# Side-chain chemistry of a minibinder against a Streptomyces primase/polymerase domain

A surface built largely from proline-rich loops poses a mixed chemical problem: a binder has to cover nonpolar rings without leaving nearby backbone groups short of hydrogen bonds. The target here, a DNA primase/polymerase bifunctional N-terminal domain-containing protein from Streptomyces, presents such loops alongside aromatic and arginine side chains.

Target sequence: MLLPVGRSFDVLEVAEYAGGHALVRLERMGLPLGPVAVTPHGRAQFFVAPGAAAELPELLYRMGWDDADLDLRCLGPGDHITAPPSDLGGLGPVRWLRPPTLDTAGRPPHARLVLGTLAYLSHRAGA

Starting binder, a helical protein of 74 residues: QNYKEFLKLKKEVEKIEKTKKFQKKFKTDEKLITVGFVAHLVIAEAEEEGEDVSEEAIEELKEMIKQYKEILSQ

Predicted complex (target, then binder):
Amino acid sequence: MLLPVGRSFDVLEVAEYAGGHALVRLERMGLPLGPVAVTPHGRAQFFVAPGAAAELPELLYRMGWDDADLDLRCLGPGDHITAPPSDLGGLGPVRWLRPPTLDTAGRPPHARLVLGTLAYLSHRAGA
Amino acid sequence: QNYKEFLKLKKEVEKIEKTKKFQKKFKTDEKLITVGFVAHLVIAEAEEEGEDVSEEAIEELKEMIKQYKEILSQ
């Protein structure tokens, strides 16, 4: 099952280990979180409000990350993702690390709520 | 016409989700979790569109209901 990105959600994508640590930290802080998927090739995919891909350069600049080479990207309009538990290109299934709930499915949080933690942990991993 | 059909389909989604079988299986069946996620994304977008809701949105919601029923019949 392929889901279009950019309509109802965008996706912030980081290395799985950075994403796993970020998820624990964000939950401990009590911040709003959307679903999180993990791919068989080691990516964590954070579902966020649509428009994040267009906002990403400005958000990173405002947080002081504009000069960093981060292992972080945002999927937006024109992209698709493989939905759990569908197979990703023969590599194995995508899985929910943090599954969606029905009461929050239509309103993933704005990227600005998670991006600082993702950028920080992605930067530490690459240093 | 599409909006009236959308409301009918939304009611059917809600009816299925209230069943004990759905609620029990939704805790563990990863495909059902994904189908529920997509159904509610389509519902949220359709509610924003109102009377401008597309025939594509109607067909997507029908497909999600079909998958609910297939998964729950197992």

The binder's third helix makes most of the initial contacts, while its E17, F22 and F26, from the first two helices, gather around target L102. Each round compares a variant with the reference, the best design up to that point, and all substitutions are in the binder. Every structure and outcome below is a model's prediction, plausible but not confirmed by measurement.

## 1. E30R/L41M/E56A

E30R/L41M/E56A is predicted to be severely damaging. Binder E30 lies against target P84, P85, R95 and W96, forming a salt bridge with R95 and a hydrogen bond to the W96 backbone. Arginine retains only the P85 contact and brings a positive charge near R95. Binder M41 meets target S8 and F9 as leucine does, and position 56 has no steady contact, so E30R is the likeliest cause. A new hydrogen bond from binder E45 to target S8 does not compensate.

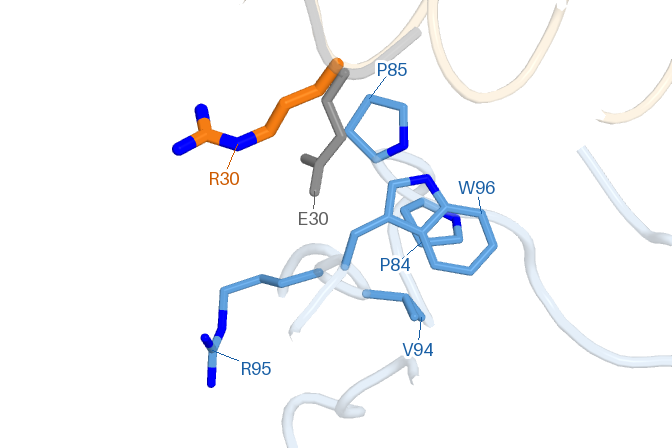
E30R beside target P85, R95 and W96, with the old side chain gray, the new one orange and target residues blue. Here and below, any dashes link polar atoms that lie close in one sampled model; only those that persist from model to model count as bonds in the text.

## 2. K31M/T34Y/E45K

K31M/T34Y/E45K ranks far worse than the reference. The variant has no reliable bound position, so only the original contacts are informative. Binder T34 hydrogen-bonds to target W96 and the P84 backbone, binder K31 rests on target P85, and binder E45 grazes target R7 and S8. A bulky tyrosine probably cannot reproduce threonine's close hydrogen bonds, although the three effects are not separable.

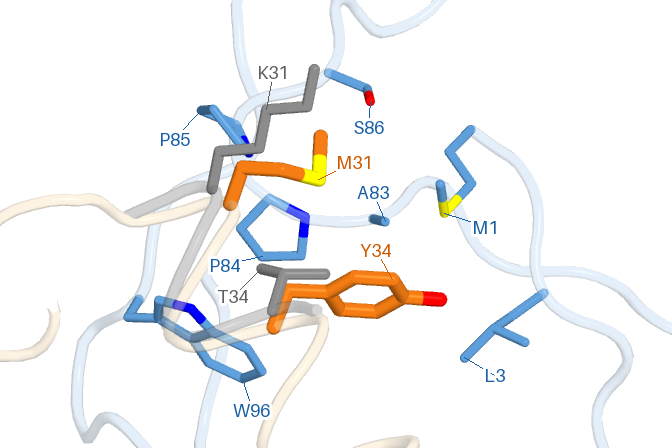
T34Y and K31M near target P84, P85 and W96.

## 3. E30Q/H40I/M64S

E30Q/H40I/M64S is predicted to bind worse. Binder Q30 keeps the hydrogen bond to the target W96 backbone but loses P84 and the R95 salt bridge. Binder I40 reaches target A105 as well as L102, while M64S removes a marginal contact with target M1. Elsewhere, binder I33 gains target W96 and binder V38 loses target L3. These mixed changes do not single out a cause.

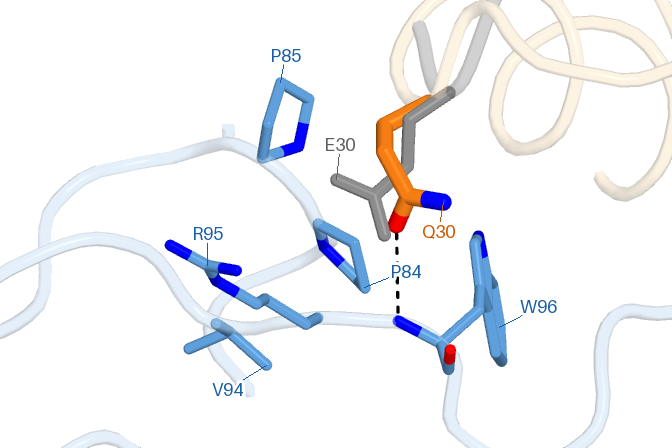
E30Q with target P84, P85, R95 and W96.

## 4. M64V

M64V is predicted to be tolerated, ranking about level with the reference, and is not adopted. The methionine, on the binder's fourth helix, only brushes target M1, and valine makes no lasting contact. That peripheral interaction appears to contribute little.

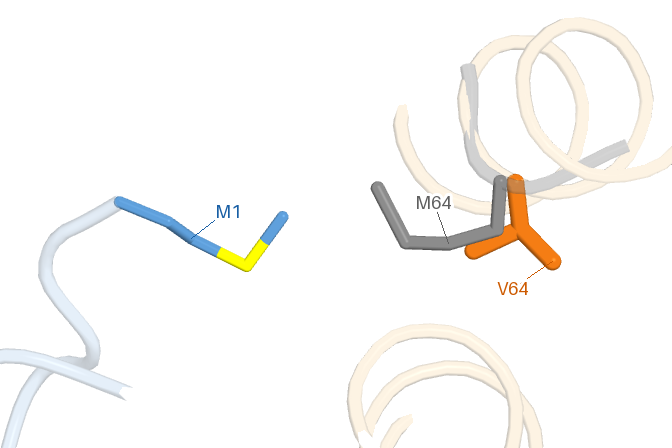
M64V near target M1.

## 5. E30N

E30N alone is predicted to bind far worse. Asparagine still touches target P85 but loses P84, R95 and W96, including the salt bridge and backbone hydrogen bond. Glutamine, also neutral, keeps that hydrogen bond in round 3, suggesting that asparagine is one methylene too short to reach it.

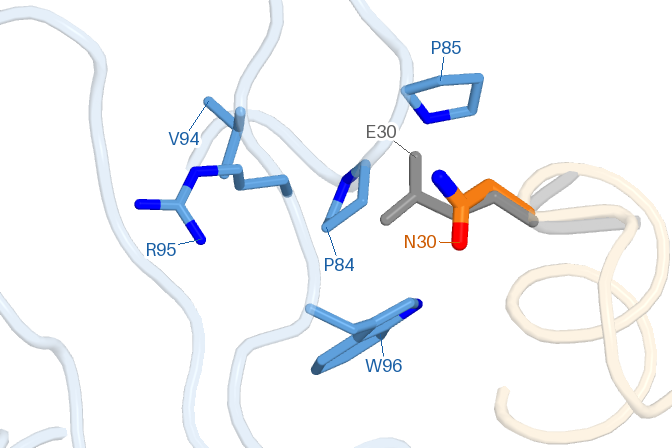
E30N beside target P85, R95 and W96.

## 6. G36P

G36P is predicted to be highly damaging. Binder G36 makes only glancing contact with target L102, yet the proline variant cannot be placed on the target with confidence. Proline lacks a backbone amide hydrogen and probably distorts the third helix in the middle of the binding surface.

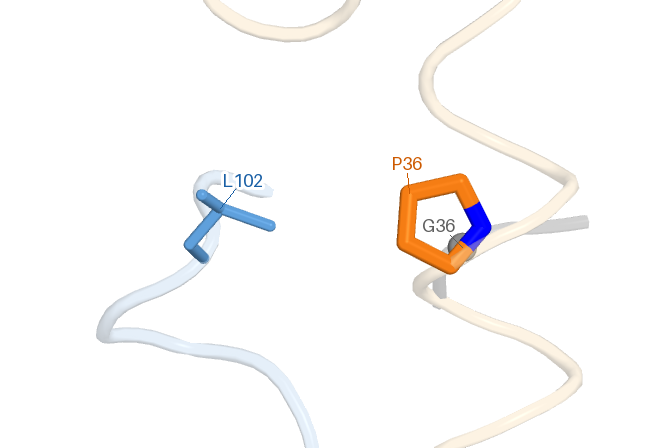
G36P next to target L102.

## 7. E30A/F37L/Q67H

E30A/F37L/Q67H ranks far worse. Binder A30 keeps only target P85, losing the polar links to R95 and W96. Binder L37 remains against target F47, W96, P100 and A105 but leaves F9 and P35, and Q67H removes a faint contact with target M1. Added contacts from binder I33 and L41 do not offset the losses. By analogy with E30N, the alanine could account for the decline, leaving the effect of leucine unresolved.

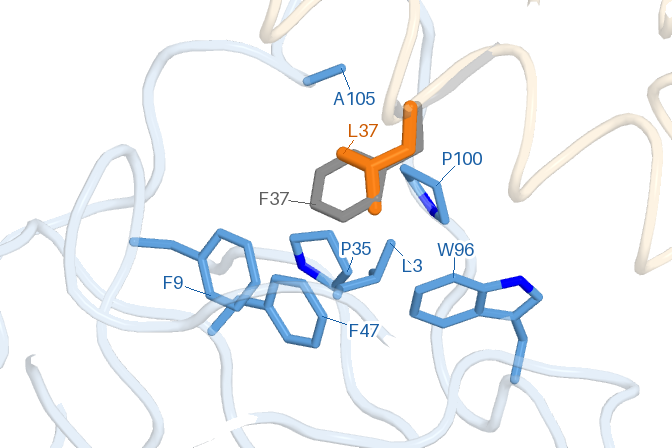
F37L among target F9, P35, F47, W96, P100 and A105.

## 8. T34A/F37R/E56S

T34A/F37R/E56S is predicted to bind far worse, and no dependable bound arrangement emerges. Alanine removes the hydroxyl through which binder T34 engages target P84 and W96. Arginine introduces a charge where binder F37 occupies a nonpolar pocket lined by target F47, W96 and P100. Either could disrupt the interface, whereas binder E56 has no stable contact to lose.

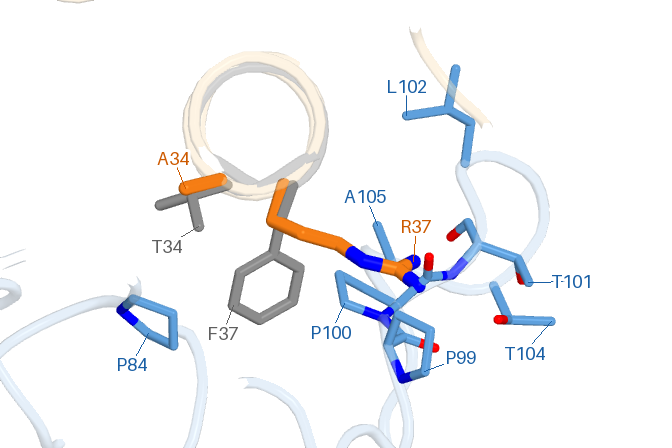
F37R and T34A, with the variant laid onto the earlier design's pose, near target P84, P100, L102 and A105.

## 9. E30Q/L41I/D52E

E30Q/L41I/D52E ranks about the same as the reference, which remains the starting design. Binder Q30 again holds the target W96 backbone without a salt bridge. Binder I41 adds target A105 to S8 and F9, and loop position 52 stays out of contact. Binder I33 gains target W96 and P99, and binder H40 hydrogen-bonds to the backbone of target L102, which binder E17 no longer touches. The charge at position 30 thus seems dispensable in this combination.

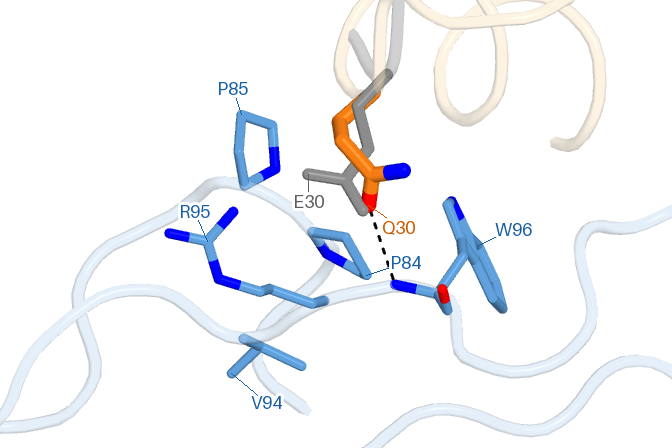
E30Q alongside target P85, V94, R95 and W96.

## 10. Y3K/E30Q/I33Q

Y3K/E30Q/I33Q is predicted to be advantageous and becomes the reference. Binder Q30 preserves the hydrogen bond to the target W96 backbone and lies against P85 and R95. Where binder I33 touches only target P100, the longer Q33 extends across W96, P99 and P100. Position 3 makes no steady contact with either residue. Broader coverage of the tryptophan and prolines may explain the gain, but no substitution is isolated, and all three carry forward.

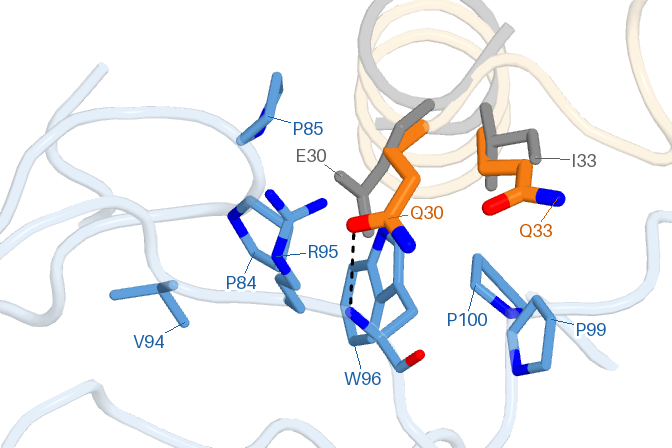
E30Q and I33Q with target P85, R95, W96, P99 and P100.

## 11. L41E

L41E is predicted to be tolerated but brings no gain, so leucine stays. Glutamate still contacts target S8 and F9 and adds a hydrogen bond to S8, while losing G106. Binder V38 also separates from target L3. The new polar interaction may roughly balance the lost packing.

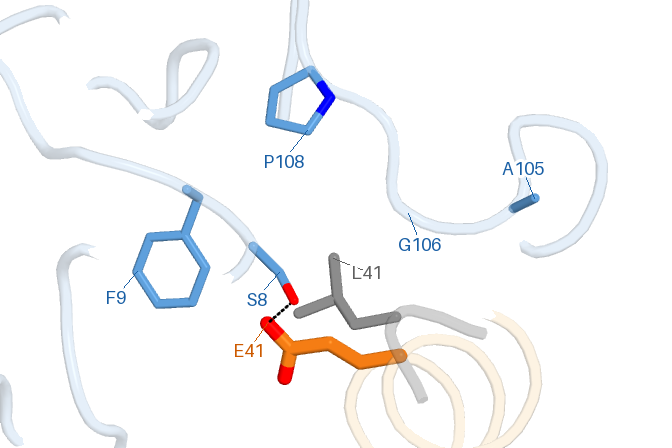
L41E near target S8, F9 and G106.

## 12. F37L

F37L alone is predicted to bind better and joins the reference. Leucine retains target P35, F47, W96, P100 and A105 while giving up F9 and P108, and binder H40 gains a hydrogen bond to the target L102 backbone. The smaller hydrophobe may let the helix settle more comfortably against the pocket. The result also points to E30A as the main liability in round 7, and shows how a combination can mask a useful substitution.

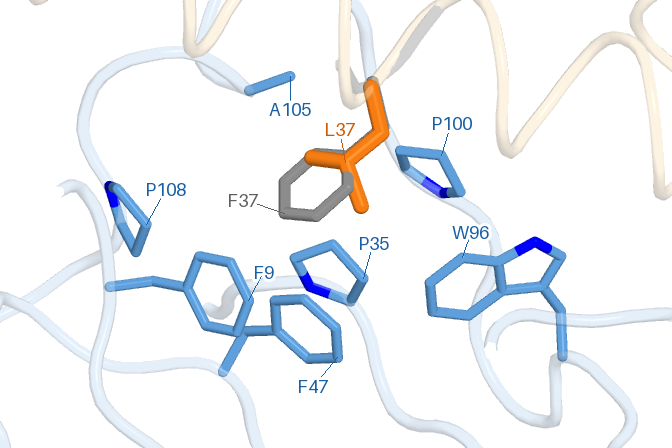
F37L surrounded by target F9, P35, F47, W96, P100 and P108.

## 13. F22R

F22R is predicted to be strongly damaging. Binder F22, on the second helix, presses against target L102, which arginine scarcely reaches. Losses extend to the third helix: binder H40 loses its hydrogen bond to that leucine's backbone, and binder V38 and L41 leave target L3 and G106, respectively. The phenylalanine probably helps position the binder as well as covering a nonpolar side chain.

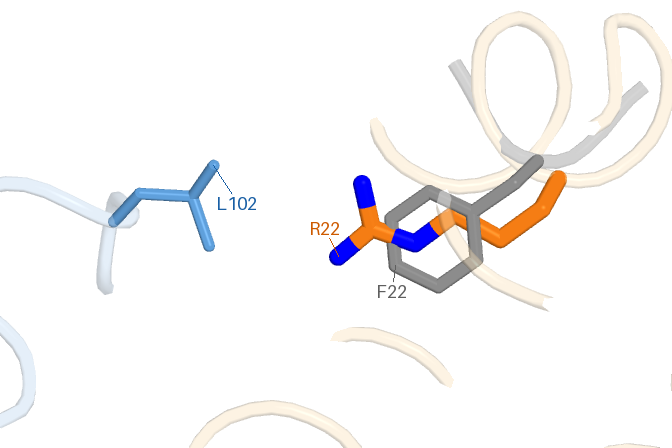
F22R beside target L102.

## 14. Q33I/H40Q/K66E

Q33I/H40Q/K66E ranks far worse. Binder I33 reaches target W96, P99 and P100 just as glutamine does, so coverage alone does not distinguish them. Binder Q40 stays against target L102 and A105 without the backbone hydrogen bond, and position 66 remains out of contact. Binder Q30, L37 and V38 lose target R95, P35 and L3, respectively. This pattern suggests a shifted helix, but the responsible substitution is uncertain.

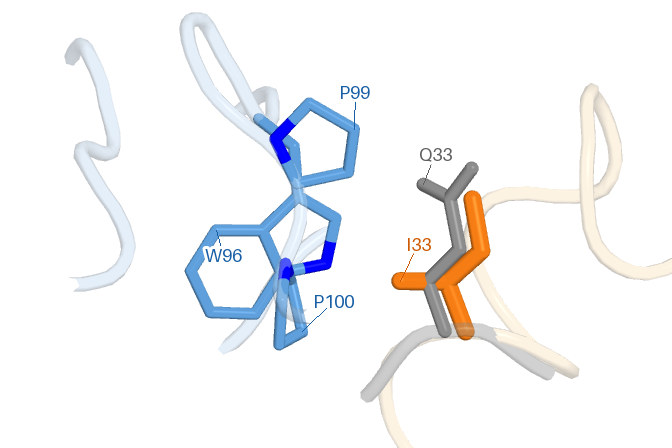
Q33I with target W96, P99 and P100.

## 15. G36A/E45N/M64K

G36A/E45N/M64K ranks better, and all three substitutions enter the reference. The contacts do not explain the gain. Binder A36 skims target L102 as glycine does, and position 64 has no steady contact. Binder N45 gives up the salt bridge to target R7 and the hydrogen bond to S8 that E45 makes in the preceding reference, and binder H40 loses target L102 altogether. Alanine favors helices more than glycine or proline does, so a steadier third helix is one possible explanation.

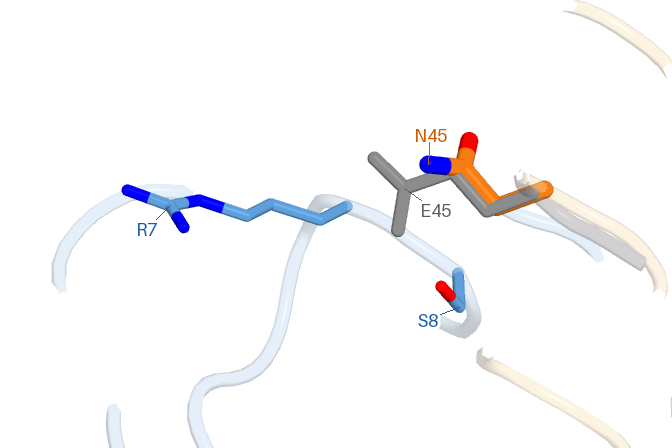
E45N near target R7 and S8.

## 16. Q33L/L37F/V38L

Q33L/L37F/V38L is predicted to bind far worse. Binder L33 keeps target W96, P99 and P100, and binder L38 keeps target L3. The restored F37 gains target F9 and P108 but loses A105, while binder L41 withdraws from target G106 and P108. A new hydrogen bond from binder N45 to target S8 does not rescue the variant. Crowding is plausible and agrees with round 12, although any of the three substitutions may contribute.

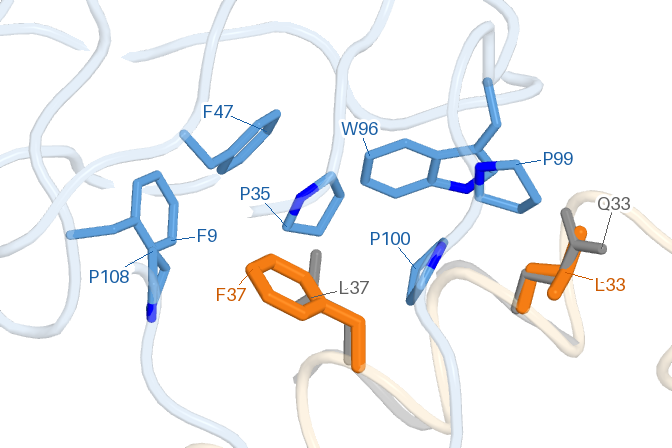
L37F and Q33L among target F9, F47, W96, P99 and P100.

## 17. A44D

A44D is predicted to be severely damaging. Binder A44 sits against target G106 and R107, and aspartate keeps both while forming a salt bridge with R107. Binder F26 gains target T101, but binder L37 and L41 lose target P35 and P108, respectively. The cost of fitting and partly desolvating a carboxylate so close to the loop probably outweighs the ion pair.

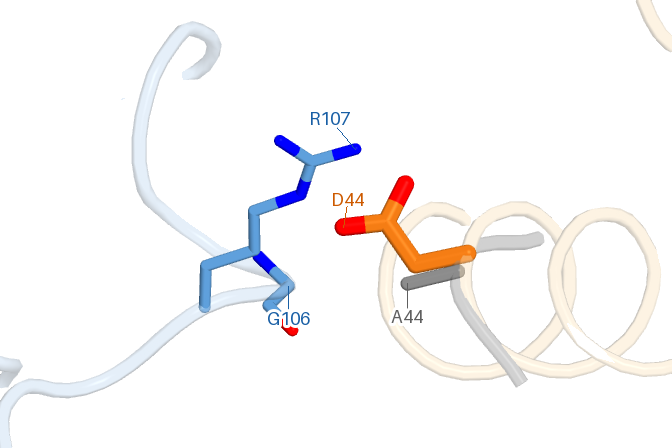
A44D beside target G106 and R107.

## 18. Q30F/H40L/L41M

Q30F/H40L/L41M ranks far worse. Binder F30 covers target P85, R95 and W96, but its ring cannot supply the backbone hydrogen bond. Binder L40 adds target L102, whereas binder M41 loses target G106 and P108. Binder L37, V38 and A44 also shed contacts. The missing hydrogen bond is a likely contributor, as it is with arginine, asparagine and alanine at position 30.

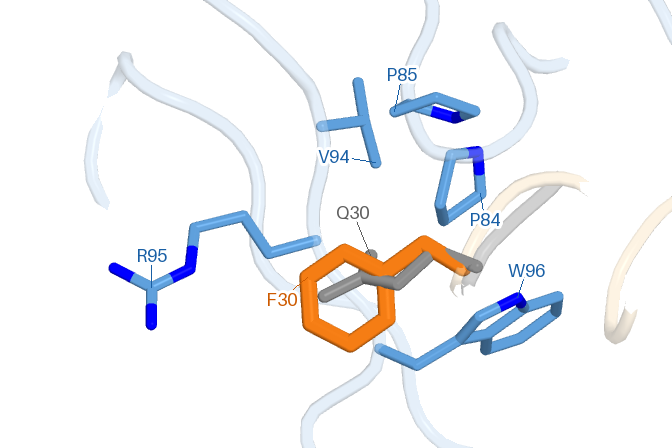
Q30F with target P85, R95 and W96.

## The resulting design and what the target favors

The best design is the reference established in round 15, carrying Y3K/E30Q/I33Q/G36A/F37L/E45N/M64K. It ranks far better than the start, and its interface is predicted with confidence.

Final sequence: QNKKEFLKLKKEVEKIEKTKKFQKKFKTDQKLQTVALVAHLVIANAEEEGEDVSEEAIEELKEKIKQYKEILSQ

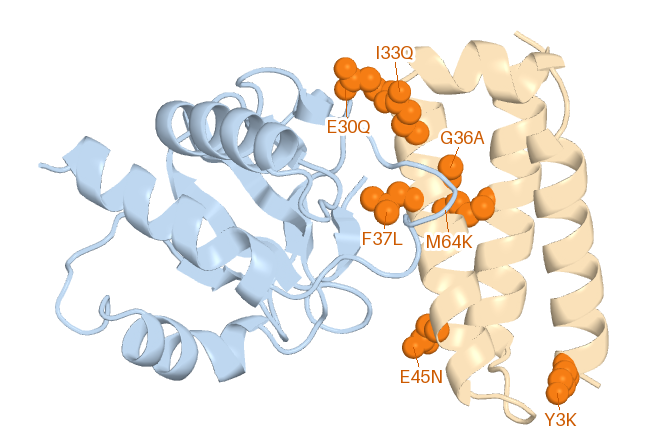
The whole final complex, with the target pale blue, the binder pale orange and side chains that differ from the start as orange spheres.

The predictions favor an intact third helix that combines well-placed hydrogen bonds with moderately sized hydrophobes. Binder position 30 calls for glutamine or glutamate, long and polar enough to reach the target W96 backbone. Binder T34 hydrogen-bonds to target P84 and W96, and binder Q33 lies across target W96, P99 and P100, although the evidence for both comes only from combined substitutions. In the pocket around target F47, leucine is preferred to phenylalanine at binder position 37.

Around this core, the predictions favor keeping binder F22 against target L102 and a small, neutral A44 beside target G106 and R107. Binder position 41 is more permissive, accepting glutamate as well as leucine, and position 36 accommodates glycine or alanine. The changes to avoid are proline at 36, arginine at 22, aspartate at 44, side chains at 30 that forfeit the hydrogen bond and, less certainly, a charge at 37 or replacement of T34. An added contact or salt bridge does not by itself improve predicted binding.